User: The target is chemotaxis protein CheW: MPEKEKSMHKSCQVLTFKLEEEIYGVDIMSVREVLDYTSVTKVPQTPEYMVGVINLRGNVVPVIDLKQKFGMKKTAKTVNTCIIIVEVDIDEESTVLGALADSVQEVVEFDGASIEEAPKIGTQLKTAFIDGMAKKEDGFVILLNVNSVFSTNELVNIATTTEMLQAKTPAHDPVEASV

The starting minibinder is: DEEIELLRRLSRIAFKLQRIFFKLKKIAEKRGEDSEEFAELFMFFLRLFIRFNTRLREAIRRRRRRQ

All structures and binding outcomes here are computed predictions, not measurements.

What does the binder substitution F22→S do?

Model: F22, in the binder's first helix, rests against Q105 and E106 on a target strand. The variant gives a predicted loss. Serine only grazes those residues, and binder K26 now sits near the like-charged target K136. Reduced packing is the likely cost, perhaps with some repulsion.

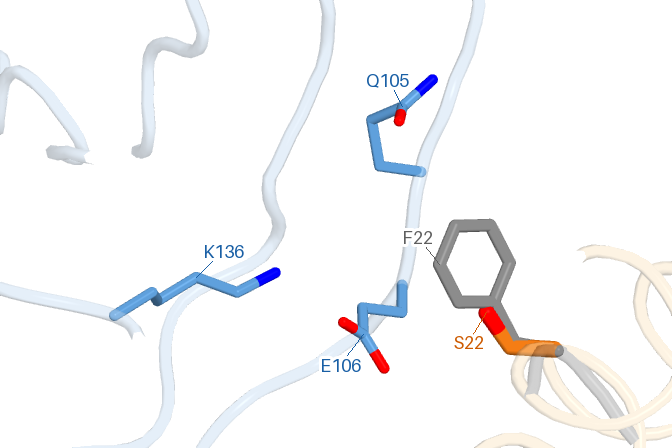
F22→S near target Q105, E106 and K136, with the old side chain gray, the new one orange and target residues blue. Only one of the repeated predictions is pictured each time, with dashes for its possible hydrogen bonds; the text counts only contacts that most of the models share.

User: What about N53→L?

Model: N53, in the second helix, lightly brushes target Q13, I28 and M29. Against the parent sequence, still the starting one, the predicted loss is large, and the binder cannot be placed reliably. Leucine may fit poorly here, but no dependable contacts show why.

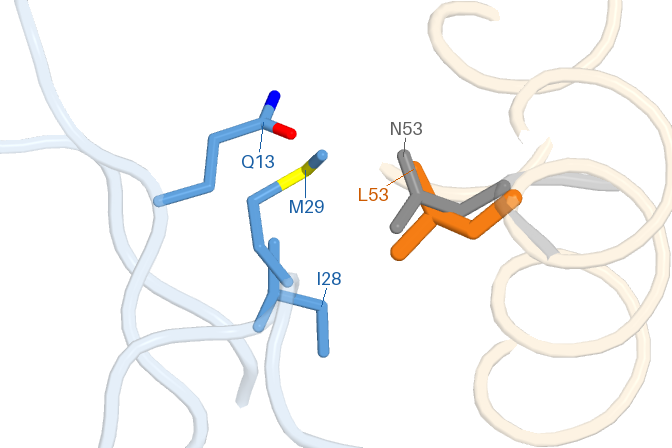
N53→L overlaid on the parent's pose, with target Q13, I28 and M29.

User: And I20→E?

Model: I20, in the first helix, has no lasting contact with CheW. The substitution brings a predicted gain, so E20 joins the parent sequence. Glutamate makes no lasting contact either, leaving the gain unexplained by the interface.

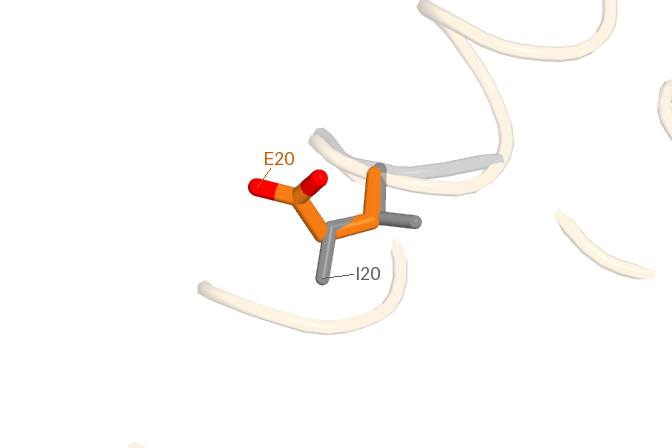
I20→E, with no target residue close enough to draw.

User: How does F22→Y/I50→G fare?

Model: F22 lies against target Q105 and E106, while I50, in the second helix, meets target V31, R32 and V34. The pair produces a large predicted loss, with no trustworthy bound arrangement. Glycine removes a hydrophobic side chain and tends to destabilize helices, but its effect cannot be separated from tyrosine's.

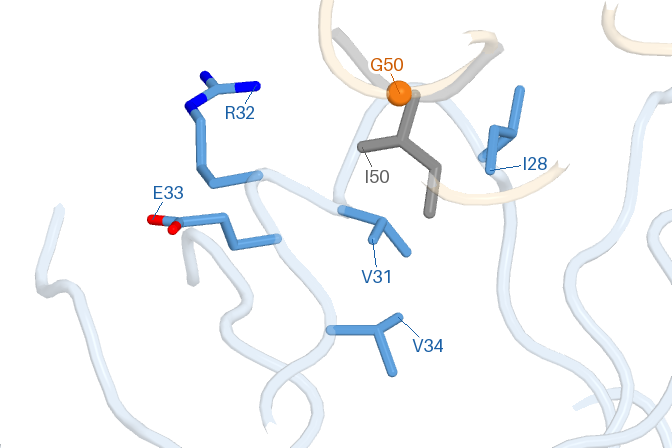
I50→G overlaid on the parent's pose, with target I28 and V31 through V34.

User: What happens with R19→H/R57→V?

Model: R19, in the first helix, forms a salt bridge with target E106. R57, in the second, touches target M29 near the positively charged target R32. Predicted binding is essentially unchanged, and the parent sequence stays. Histidine hydrogen-bonds to E106 and valine still touches M29, so both may be adequate replacements, or their effects may cancel.

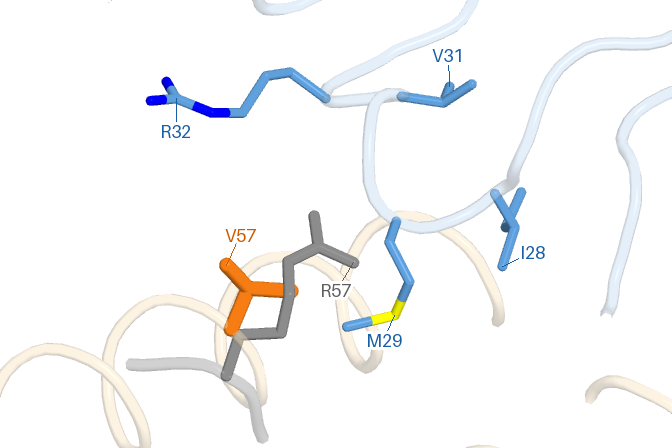
R57→V with target I28, M29, V31 and R32.

User: What does R47→G do?

Model: R47, in the second helix, hydrogen-bonds to the backbone of target V34 and forms a salt bridge with target D36. A loss is predicted. Glycine keeps no stable contact, and binder L46 loses its packing against target V107. The missing polar anchor probably matters, and a more flexible helix may add to the cost.

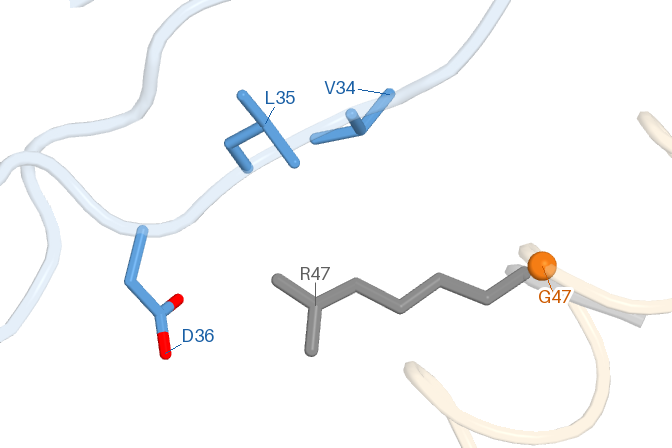
R47→G with target V34, L35 and D36.

User: And R57→I alone?

Model: R57 again starts against target M29, close to target R32. The result is a predicted loss. Isoleucine keeps the M29 contact and removes the like-charge pairing, as valine does, so these contacts do not account for it.

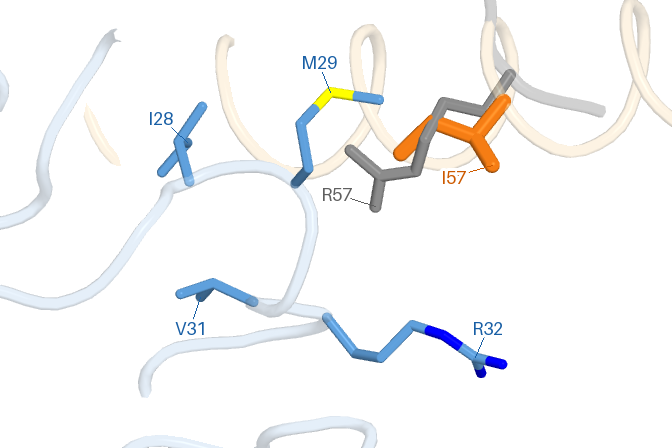
R57→I with target I28, M29, V31 and R32.

User: What about R19→Y/F22→E?

Model: Both original residues engage target E106, R19 through its salt bridge and F22 through packing that extends to target Q105. Together the substitutions cause a large predicted loss. Tyrosine finds no lasting partner, and glutamate puts a negative charge beside E106. Binder I50 picks up target I28, but binder F15 and Q18 lose their packing against target V108 and V107, respectively. Trading attraction for repulsion at E106 is a plausible cause, though neither substitution is isolated.

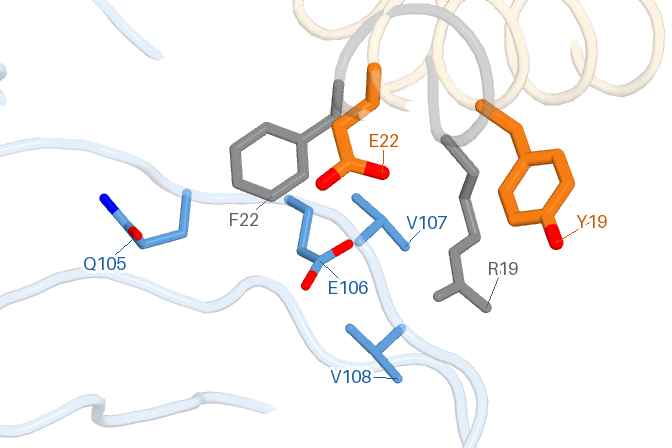
R19→Y/F22→E with target Q105 through V108.

User: How does T54→V fare?

Model: T54, in the second helix, only skims target V31 and R32. Here the predicted gain is large, and V54 enters the parent sequence. Valine packs against R32, while binder N53 now rests against target I28 and binder R57 hydrogen-bonds to that residue's backbone. Valine has threonine's shape with a methyl in place of the hydroxyl, which may suit the nonpolar stem of R32 and seat this end of the helix more closely.

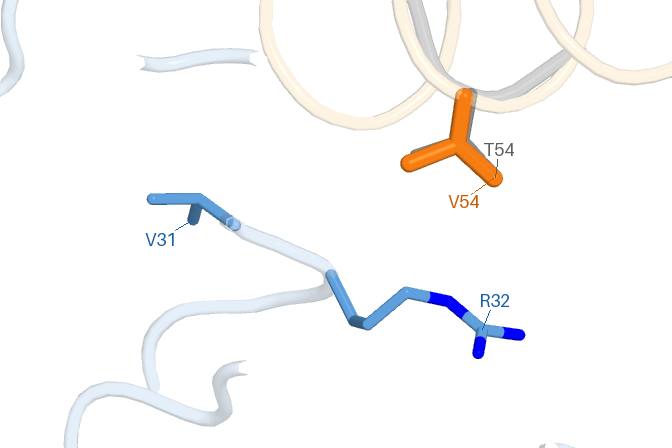
T54→V with target V31 and R32.

User: What happens with F49→K/I50→E?

Model: These neighbors in the second helix cover a mostly hydrophobic patch, F49 touching target Q13, I28 and V107, and I50 touching target V31. The variant shows a large predicted loss, and its position on CheW becomes uncertain. Burying two charges against nonpolar side chains is probably costly, although each one's share is unknown.

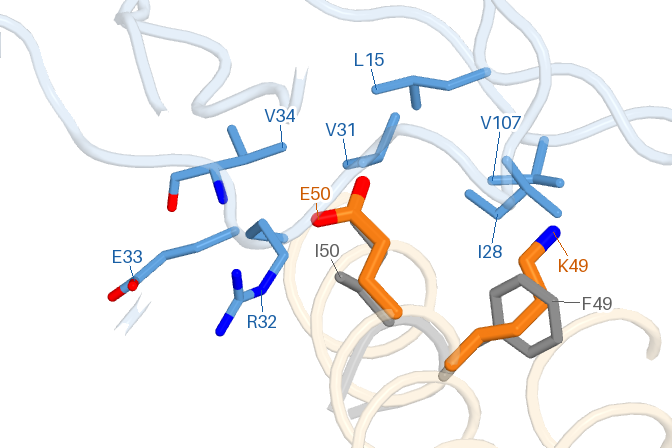
F49→K/I50→E overlaid on the parent's pose, with target residues including L15, I28, V31, V34 and V107.

User: And I27→E/E40→R?

Model: Neither I27, in the first helix, nor E40, in the second, touches CheW consistently. A gain is predicted, and both substitutions pass into the parent sequence. The new residues also lack stable target contacts, so the interface offers no explanation, and neither can be credited alone.

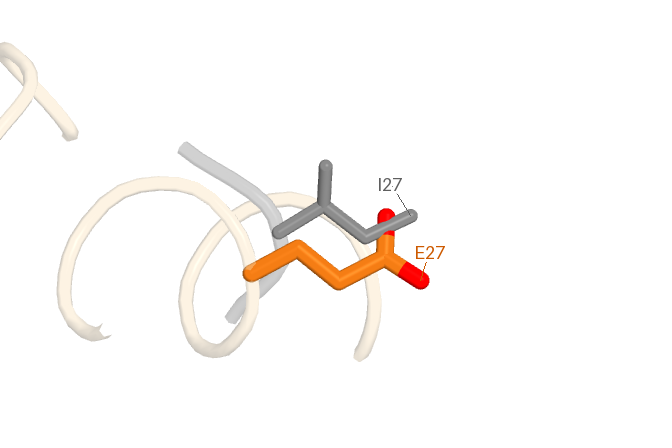
I27→E, with no target residue near enough to show.

User: What does F22→D/R57→D do?

Model: F22 rests against target Q105 and E106. In the current parent sequence, R57 hydrogen-bonds to the backbones of target I28, M29 and V31, packs against M29 and lies near target R32. The outcome is a large predicted loss. D22 touches E106, bringing like charges together, and D57 keeps the M29 packing but none of the hydrogen bonds. Binder N53 loses target I28, binder K26 approaches target K136, and binder L46 gains target E106. Repulsion and the lost backbone bonds may both contribute, since a charged aspartate side chain cannot donate hydrogen bonds as arginine does.

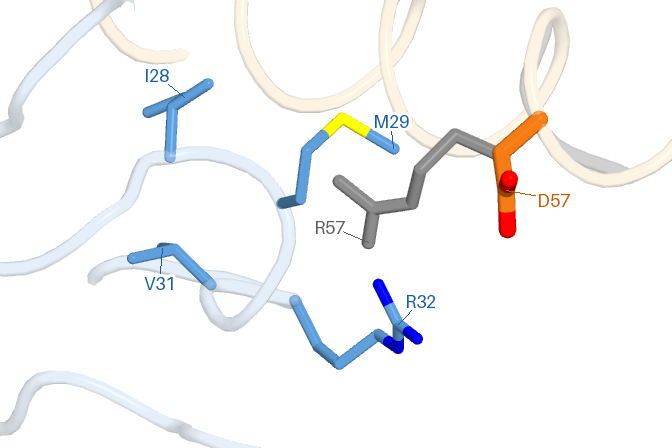
R57→D with target I28, M29, V31 and R32.

User: What about F42→Q?

Model: F42, in the second helix, lies against target Q105 and E106. Predicted binding stays about level, so the parent sequence keeps F42. Glutamine hydrogen-bonds to the Q105 backbone, and binder L46 gains contact with E106, which may offset the loss of the ring.

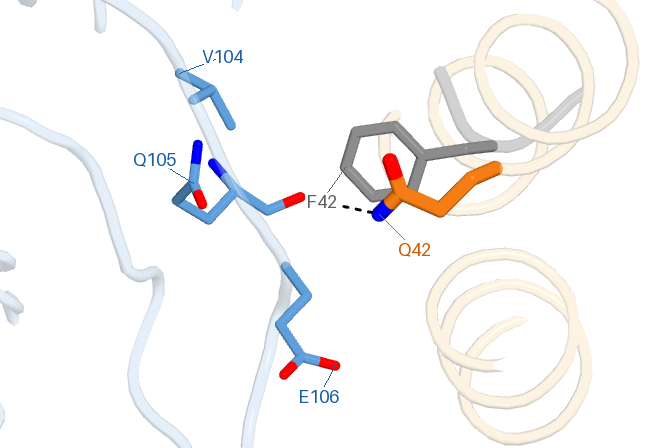
F42→Q with target V104, Q105 and E106.

User: How does F22→L fare?

Model: F22 spans target Q105 and E106, and this replacement gives a predicted loss. Leucine packs against E106 only, as binder L46 also gains that contact. Being hydrophobic seems insufficient here: as the serine variant suggests, the broad ring probably covers the strand better.

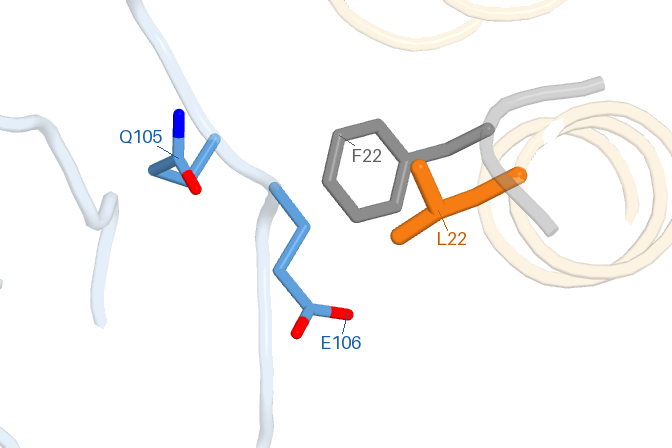
F22→L with target Q105 and E106.

User: And Q18→M/I50→L?

Model: Q18, in the first helix, packs against target V107 and hydrogen-bonds to its backbone, while I50 meets target V31 and V34. A large loss is predicted. Methionine keeps the packing without the hydrogen bond, and leucine touches target I28, V31 and E33, leaving V34. Binder R19 loses its salt bridge with target E106, and binder F15 and L46 lose target V108 and V107, respectively. The missing bond, the altered shape at position 50, or both may unsettle the wider interface.

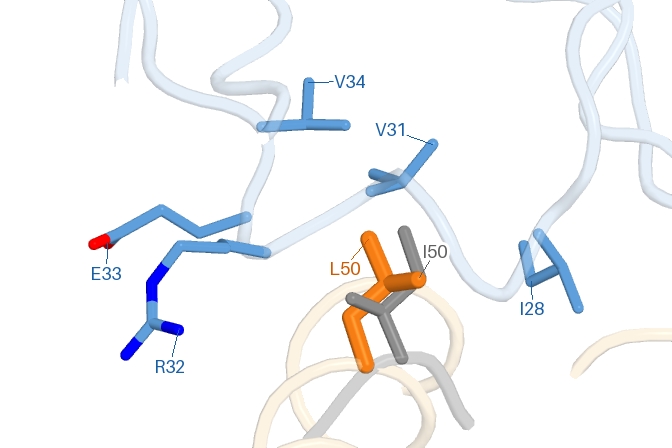
I50→L with target I28 and V31 through V34.

User: Which design comes out best, and what does CheW want from a binder?

Model: The best carries I20→E/I27→E/E40→R/T54→V, with a large predicted gain over the start and a confidently modelled interface: DEEIELLRRLSRIAFKLQREFFKLKKEAEKRGEDSEEFARLFMFFLRLFIRFNVRLREAIRRRRRRQ

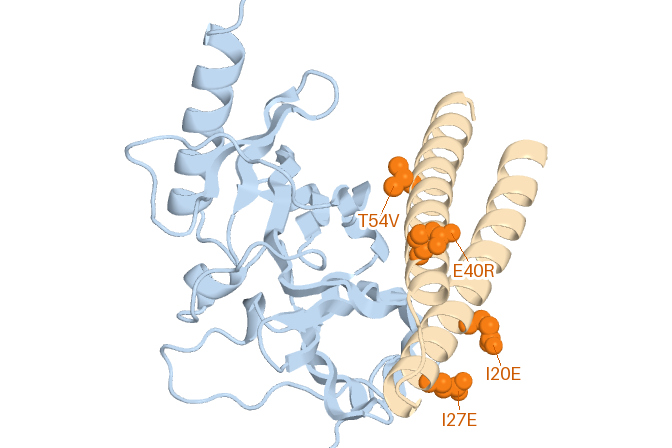
The final complex, with CheW pale blue, the binder pale orange and side chains that differ from the start as orange spheres.

The predictions favor hydrophobic packing edged by polar anchors. Binder F15, M43, L46, F49 and I50 cover target L15, I28, V31, V34, V104, V107 and V108, though F15, M43 and L46 are never varied. Phenylalanine is preferred at binder position 22, against target Q105 and E106, and valine over threonine at 54, against target R32. Position 42 accepts phenylalanine or glutamine.

The favored anchors are hydrogen-bond donors: binder Q18 to the target V107 backbone, R19 to target E106, R47 to target D36 and the V34 backbone, and R57 to the target backbone at I28, M29 and V31. Histidine at 19 and valine at 57 are tolerated together, in a variant without V54. Away from the interface, binder E20 and the E27/R40 pair are favored for reasons the contacts do not reveal.

The predictions disfavor serine or leucine at binder position 22, glycine at 47, leucine at 53 and isoleucine at 57. On the less direct evidence of paired substitutions, they also argue against acidic residues facing target E106, charges or glycine on the hydrophobic patch, and giving up the backbone hydrogen bond of binder Q18.